The target is a putative Zn-dependent protease from Verrucomicrobiota.

Target sequence: MSDTPAPTVEELYDEASGHVALGELPEAIALYRRCVALQPDHFDSWHALGMALLRHGEVKEAIGAGLMATTLQPNDLLAWTALSQMYVTNKQIAEAEDAKSKARILSLGGKVVK

Starting antibody Fv, with each chain numbered sequentially: VH: EVQLVQSGAEVKKPGSSVKVSCKASGGDFLTSAISWVRQAPGQGLEWMGGILPALYITNYAQKFQGRVTITADESTSTAYMELSSLRSEDTAVYYCARTMFEKNSSFIDSWGQGTLVTVSS VL: NFMLTQPHSVSESPGKTVTISCTRSSGSIRSPSVYWYQQRPGSAPTTVIYRGDERPSGVPDRFSGSIDSSSNSASLTISGLKTEDEADYYCQSRDNTDTPYVFGGGTKLTVL

Co-folded model of the target and the binder:
């Protein structure tokens, strides 16, 4: 048995975010992937993973994470904005327009899911 | 409504492998999770592992680590569970189950019909 | 790494009320929350309570769930018992570390 307890999802998430701040994207991505494997309904980890993947140039994986983020929090403006950017980057214009329209609804005080 | 339809019953010899399929219809396959849960005769439910198709992230119960492989095919909306090095103790009904996600929460919202795997010599 | 403990069996007469307990050995029963499944003989499980006390569409309101933080336990209560409620009942929770889904041992409900 290890002398230290296994890290919590929140501890892994905080460590991953530190790597993002230092521009160490592969390290951040590996830790965020551990976060969502341990807690698949952790919105913050999916959103952060998607953004890190996008910055690192892994756009198809970023879209997967962005889709999970908008599923977990369909009324989060930044989740839809990120998903739209991912779709633009992957040249999926129809999907990007759909995500952008949802971000616009939210920016005006509406709800995507009531 | 999500329906999960599993492959048919199997009879296997000790030491062999089995691969059970689980086809999802309805719902969004890419943004859900598929778990595999087994139930030995007269016993309770035992979680084996699951897959998040969005990023092909798998997680396995430690008891099955090294013997179980869970995969997904997005184009057919089908998940698979393969269990190797079968023993008589692996005789069970194997269920797939779909996990629905909401704000920082998840729960199983639908179950397949079950697949009986019998391991006998 | 934790266990969920349920009684092995409970029984009660039609029209009466039964409560099935589910005690968590370590970590909080509240987070992550508790889910309940019904399994009739020969059938796949179905969800009857999620998030501790919420019912899916189609589950009768005589099924209810509750959480007791002081005993670190959850309860499934079935009032107005019907013979069709005879089934095995499982609680389930998960862990934010290395054991995502843990089921209780199950409770056989007999309606006499």
């Amino acid at each position: 048995m290890s002398d230290t307890p296994a890290p919590t999802v929140e501890e892994l998430y905080d460590e991953a975010s530190g790597h993002v701040a230092l521009g160490e994207l592969p390290e951040a991505i590996a830790l965020y992937r551990r976060c969502v494997a341990l807690q698949p309904d952790h919105f913050d980890s999916w959103h952060a993973l998607g953004m890190a993947l996008l910055r690192h140039g892994e756009v198809k994986e970023a879209i997967g994470a962005g889709l999970m983020a908008t599923t977990l929090q369909p009324n989060d403006l930044l989740a839809w904005t990120a998903l739209s950017q991912m779709y633009v980057t992957n040249k999926q214009i129809a999907e990007a327009e759909d995500a952008k329209s949802k971000a616009r609804i939210l920016s005006l005080g509406g709800k995507v899911v009531k | 409504e999500v329906q999960l339809v599993q492959s048919g019953a199997e009879v296997k010899k000790p030491g062999s492998s089995v691969k059970v399929s689980c086809k999802a219809s309805g719902g969004d396959f890419l943004t859900s999770a598929i778990s595999w849960v087994r139930q030995a005769p007269g016993q309770g439910l035992e979680w084996m592992g699951g897959i998040l198709p969005a990023l092909y992230i798998t997680n396995y119960a430690q008891k099955f680590q090294g013997r179980v492989t869970i995969t997904a095919d997005e184009s057919t909306s089908t998940a698979y569970m393969e269990l190797s090095s079968l023993r008589s103790e692996d005789t069970a009904v194997y269920y797939c189950a779909r996990t629905m996600f909401e704000k920082n929460s998840s729960f199983i919202d639908s179950w397949g019909q079950g697949t009986l795997v019998t391991v006998s010599s | 790494n934790f266990m969920l403990t349920q009684p092995h069996s409970v029984s009660e007469s039609p029209g009466k009320t039964v409560t099935i307990s589910c005690t968590r050995s370590s970590g909080s029963i509240r987070s992550p929350s508790v889910y309940w499944y019904q399994q009739r003989p020969g059938s796949a499980p179905t969800t009857v309570i999620y998030r501790g006390d919420e019912r899916p569409s189609g589950v009768p309101d005589r099924f209810s769930g509750s959480i007791d933080s002081s005993s670190n336990s959850a309860s499934l209560t079935i009032s107005g018992l019907k013979t069709e409620d005879e089934a095995d009942y499982y609680c389930q929770s998960r862990d934010n570390t290395d054991t995502p889904y843990v089921f209780g041992g199950g409770t056989k409900l007999t309606v006499l």

All structures and outcomes here come from computational prediction, and none was measured in an assay.

In round 1, VH L30D/S106G was expected to leave affinity for the target about intact. VH L30 had only grazed target L67, so aspartate had little to lose. Glycine gave up the hydrogen bonds from VH S106 to target D41, but VH N104 traded its bond to target F43 for bonds to L72 and Q73, which may have compensated. Neither swap was kept.

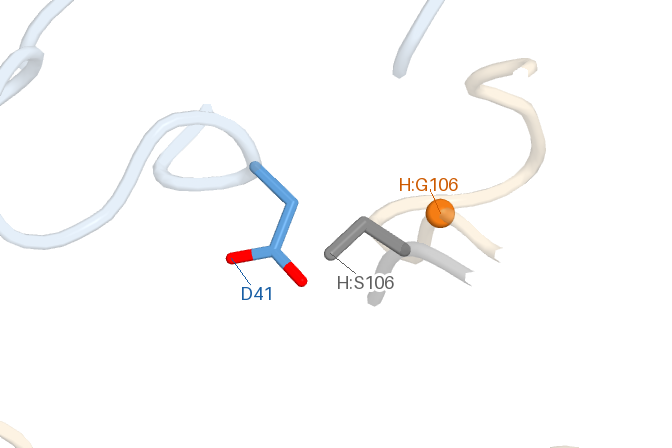
VH S106G is shown beside target D41, with the old side chain in gray, the new one in orange and the target in blue. Each close-up shows one of several predicted models, with close polar atoms joined by dashes; the text goes by what most predictions agree on, which may be fewer bonds.

Round 2 set VH L55W against the starting design, and predicted binding was weaker. This CDR-H2 leucine had nestled against target W46, E61 and A65 while its backbone hydrogen-bonded to R33. Tryptophan could not be placed reliably, perhaps because its double ring was too large for the space beside these helices. Leucine stayed.

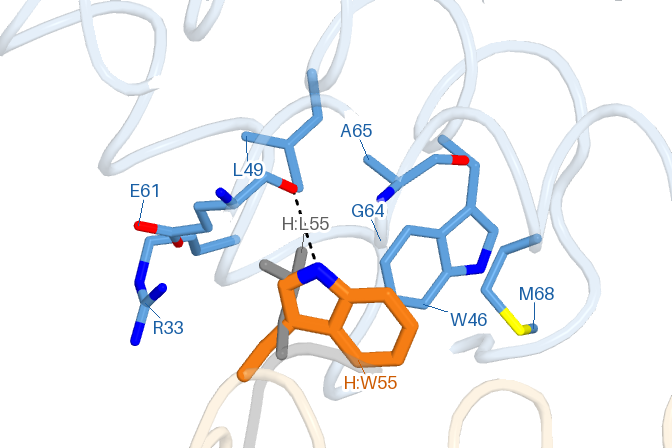
VH L55W is shown among target R33, W46, E61 and A65.

As a result of VH N59F/S105G in round 3, much predicted affinity was lost. VH N59 had hydrogen-bonded to the backbone of target A37, which a phenylalanine side chain cannot do. VH S105 had bonded to target D41 through its backbone, and glycine may have loosened that loop. Neither new residue had a dependable modelled position, and both were discarded.

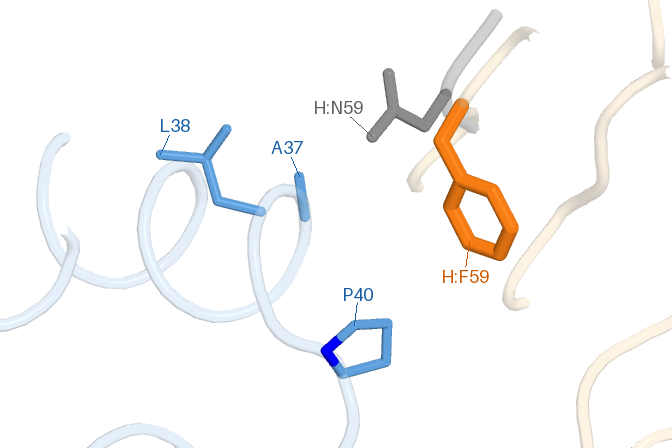
VH N59F is shown near target A37, L38 and P40.

The short version for round 4, VH F101M/K103R with VL R94E: likely far worse binding. VH F101 had rested against target P40, D41, M68 and L72, and VH K103 had paired its backbone with that of L72. VL R94 had formed a salt bridge with target D41, which glutamate would plausibly repel. The new arrangement was too uncertain to confirm this, and the set was dropped.

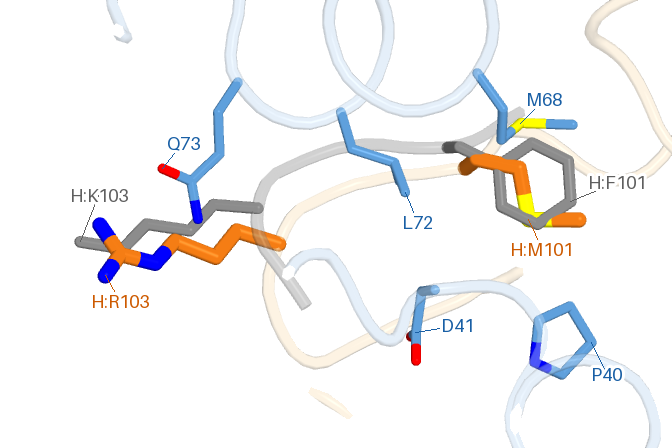
VH F101M/K103R is shown with target P40, D41, M68 and L72.

Round 5 evaluated VH L30Y, and the result was predicted to bind about as tightly as the starting design. Tyrosine lay against target G64 and L67, where leucine had only brushed L67. Added contact at this apparent edge of the interface brought no clear benefit, so the swap was left out.

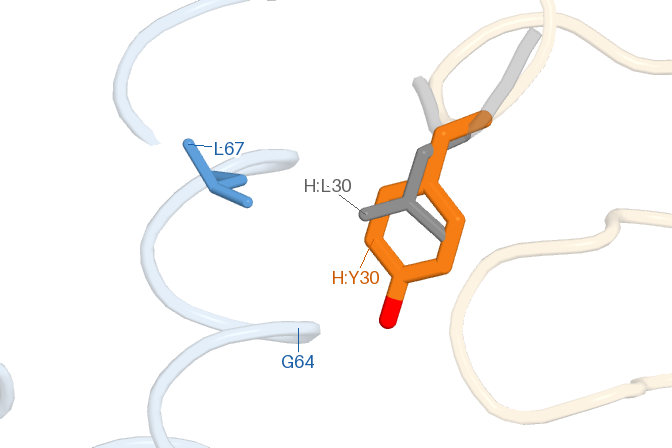
VH L30Y is shown beside target G64 and L67.

Round 6 tried VH A54Y/I57V: modelled binding deteriorated sharply. VH A54 had fitted against target G64 and M68, and VH I57 against target A37 and W46. A helix glycine lets a small residue approach closely, so tyrosine may have been too bulky, while valine may have shortened a useful hydrophobic contact. With neither residue placed reliably, the cause remained open. Both were rejected.

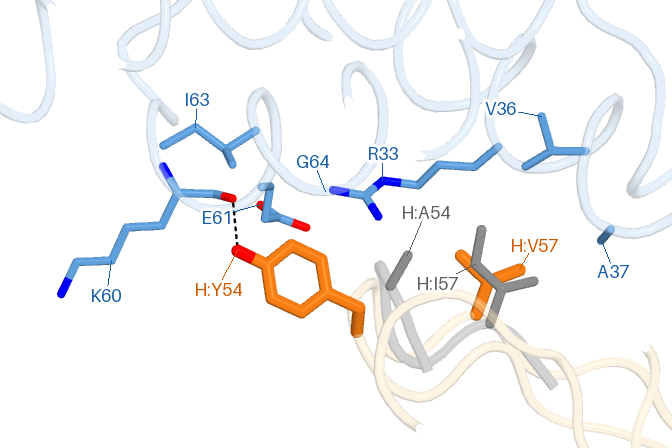
VH A54Y/I57V is shown near target V36, A37, E61 and G64.

In round 7, VH F101L/K103R with VL D95E was expected to lower affinity. Leucine still met target P40 and M68 but lost the ring's contacts with D41 and L72. Arginine lost the backbone bond to target L72, and VL E95 lost a faint contact with target L38. Reduced coverage at VH 101 is a plausible cause, though it was not tested alone. The starting design remained the best design so far.

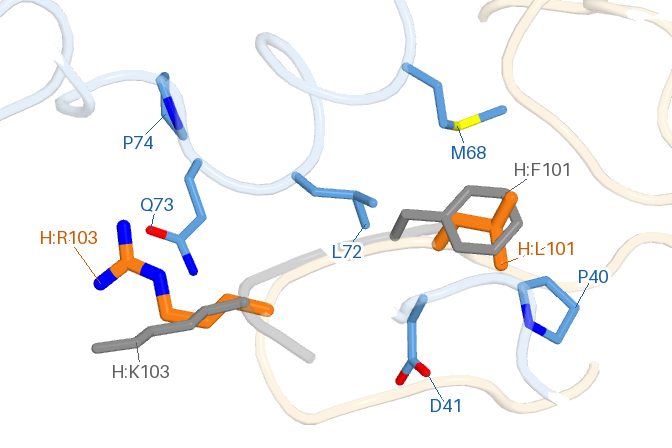
VH F101L/K103R is shown with target P40, D41, M68 and L72.

Round 8 compared VH L52I plus VL P32R with the best design so far, and predicted binding was stronger. Isoleucine touched target P40 and W46 just as leucine had, while VL 32 made no lasting contact before or after. Nearby, VH I57 gained target V36 and VH L55 exchanged target E61 for G64, though VH N104 lost its bond to target F43. Isoleucine branches closer to the backbone and may have reseated CDR-H2, but neither swap can be credited alone. Both were carried forward.

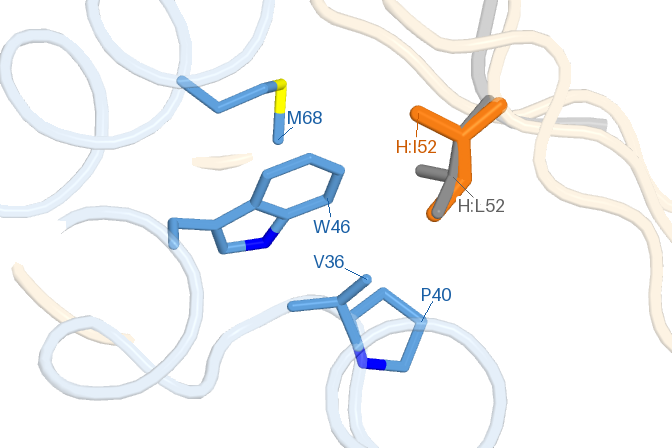
VH L52I is shown among target V36, P40, W46 and M68.

With VL T99P in round 9, predicted affinity was neither clearly gained nor lost. Neither threonine nor proline held a steady contact with the target. Elsewhere, VH A54 gained contact with target M68 and VL N96 lost a backbone bond to target V9, possibly an even trade. The swap was not adopted in this round.

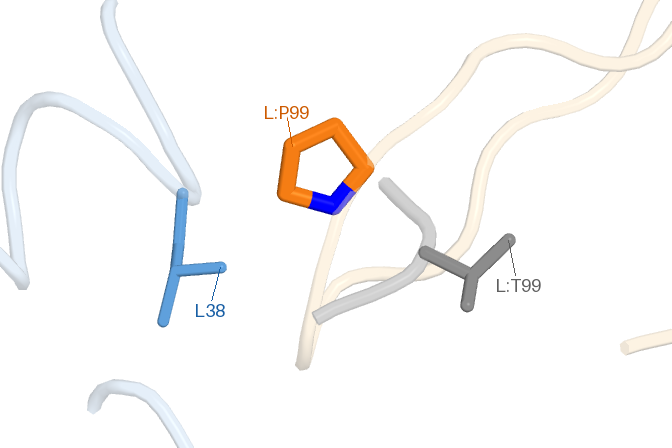
VL T99P is shown near target L38.

The verdict on round 10, VL R94S, was likely worse binding. Serine, short and uncharged, gave up the salt bridge to target D41 and found no other partner. Because it came alone, this swap is good evidence that the predictions value a long, positive side chain opposite that aspartate. It also fits the loss seen when glutamate stood here in round 4. Arginine stayed.

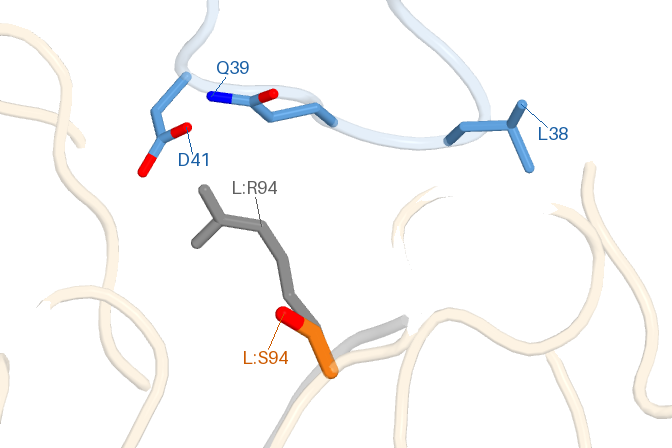
VL R94S is shown with target L38, Q39 and D41.

Round 11 tested VH L55V/F101W/K103E and gave a predicted looser binder than the best design so far. Valine kept target W46 and A65 and picked up E61, but lost L49, G64 and the backbone bond to R33. Tryptophan reached the same residues as phenylalanine, while glutamate exchanged the backbone bond to target L72 for contact with V113. Valine's shorter reach may have mattered, although the effects cannot be separated. None was kept.

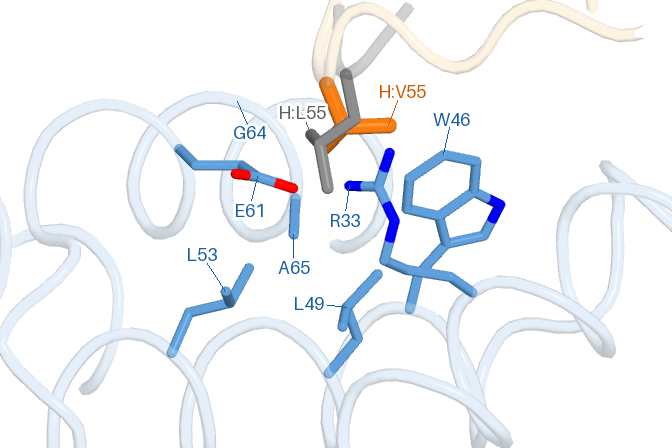
VH L55V is shown among target R33, W46, L49, G64 and A65.

Round 12 combined VH Y56D/K103V with VL N96Q: modelled binding held about steady. VH 56 only skimmed target R33 in either form. VH V103 lost the backbone bond to target L72, and VL Q96 lost the one to target V9, while VL T97 gained contact with target T8. Those bonds therefore looked dispensable, which makes the lost VH 103 bond a weak explanation for rounds 7 and 11. The best design so far was unchanged.

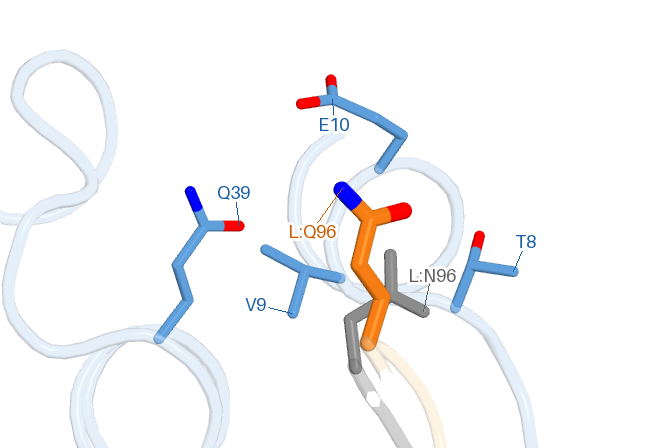
VL N96Q is shown near target T8, V9, E10 and Q39.

In round 13, VH N104M/S106Y with VL P100I was expected to lower affinity greatly. Methionine lost the backbone bond that VH N104 had made to target L72. Tyrosine leaned on target P40 in place of serine's hydrogen bond to D41, and VL 100 had no stable contact either way. Backbone bonds from VH K103 and VL N96 also vanished. Since glycine had been tolerated at VH 106, added bulk or the loss of proline may have distorted the loops. The set was rejected.

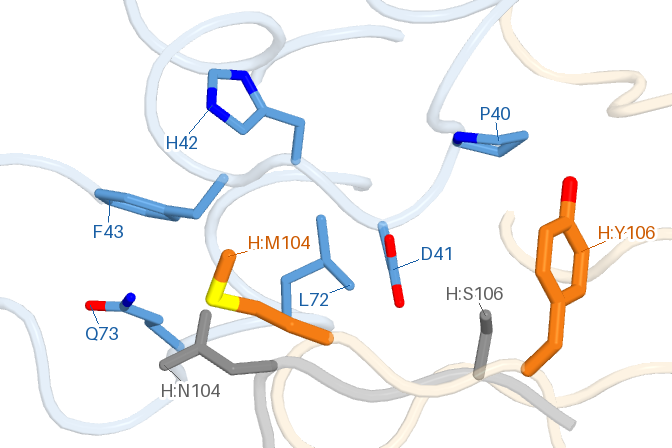
VH N104M/S106Y is shown with target P40, D41, L72 and Q73.

Round 14 put VH I57E with VL D98W against the best design so far, and predicted binding was far weaker. VH I57 had covered target V36 and A37, a nonpolar patch where burying a charge would probably be costly. VL D98 had only lightly touched target A6 and L38. Neither replacement could be positioned with confidence, so the explanation stayed tentative, and both were dropped.

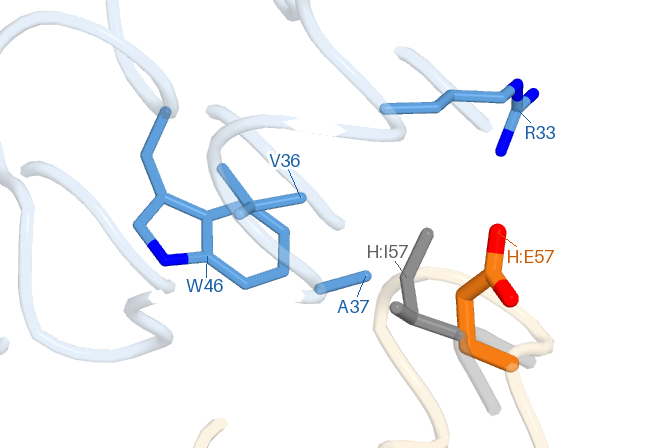
VH I57E is shown near target R33, V36, A37 and W46.

As a result of VH L30I/E102S with VL T99P in round 15, predicted affinity was gained. VH I30 and VL P99 made no steady contact, and VH S102 grazed target T71 and L72 as glutamate had. VH A54 gained target M68, but that had also happened with VL T99P alone, without benefit. The contacts do not explain this gain. All three swaps were carried forward.

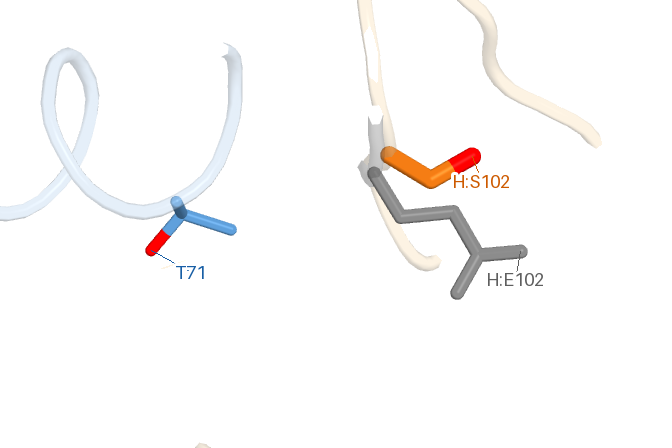
VH E102S is shown beside target T71.

The short version for round 16, VH S105T: likely better binding. The serine backbone had hydrogen-bonded to target D41, whereas threonine only brushed D41 and L72. Its neighbour VH N104, however, gained a hydrogen bond to target Q73. Branched threonine may have steadied CDR-H3 in a useful shape, which would fit the poor showing of the pair containing flexible glycine here in round 3. The swap was kept.

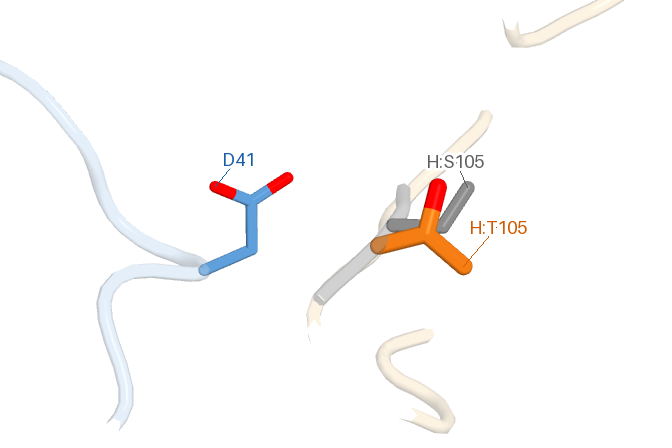
VH S105T is shown beside target D41.

The best design overall carried VH L30I/L52I/E102S/S105T and VL P32R/T99P. It was predicted to bind far better than the start, with a confidently modelled interface.

Final sequence: VH: EVQLVQSGAEVKKPGSSVKVSCKASGGDFITSAISWVRQAPGQGLEWMGGIIPALYITNYAQKFQGRVTITADESTSTAYMELSSLRSEDTAVYYCARTMFSKNTSFIDSWGQGTLVTVSS VL: NFMLTQPHSVSESPGKTVTISCTRSSGSIRSRSVYWYQQRPGSAPTTVIYRGDERPSGVPDRFSGSIDSSSNSASLTISGLKTEDEADYYCQSRDNTDPPYVFGGGTKLTVL

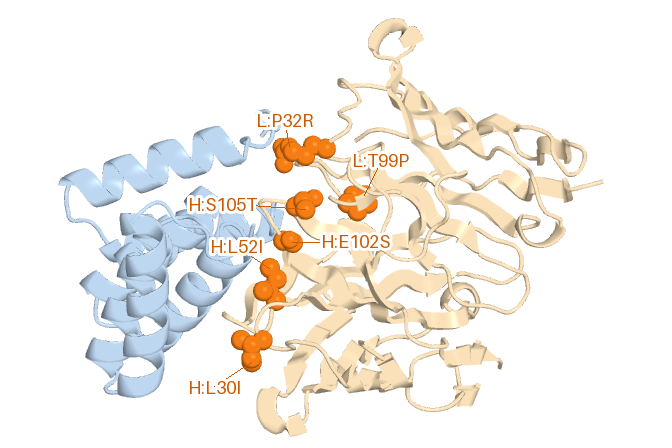
The whole final complex is shown with the target in pale blue, the binder in pale orange and the side chains that differ from the start as orange spheres.

Against this target, the predictions favor a closely fitted hydrophobic CDR-H2. That means isoleucine at VH 52 against target P40 and W46, a small alanine at VH 54 against G64 and M68, leucine at VH 55 against W46, L49 and A65, and isoleucine at VH 57 against V36, A37 and W46. VH F101 extends this surface to target L72. Every design that replaced it fared worse, though always with other swaps present.

Among polar contacts, the predictions favor a positive VL R94 opposite target D41, with a small residue at VH 106 facing the same aspartate. The best design also used VH N59 to bond to the backbone of target A37, and VH N104, with threonine beside it, to bond to target L72 and Q73. VH 30, 56 and 103 and VL 96 appeared more forgiving.

The clearest things to avoid are tryptophan at VH 55 and loss of the VL 94 salt bridge. Combined swaps also argue against bulk at VH 54, 59, 104 and 106, and against charge at VH 57. The predicted gains came from conservative swaps within the interface and changes around its edge, with the hydrophobic core and salt bridge preserved.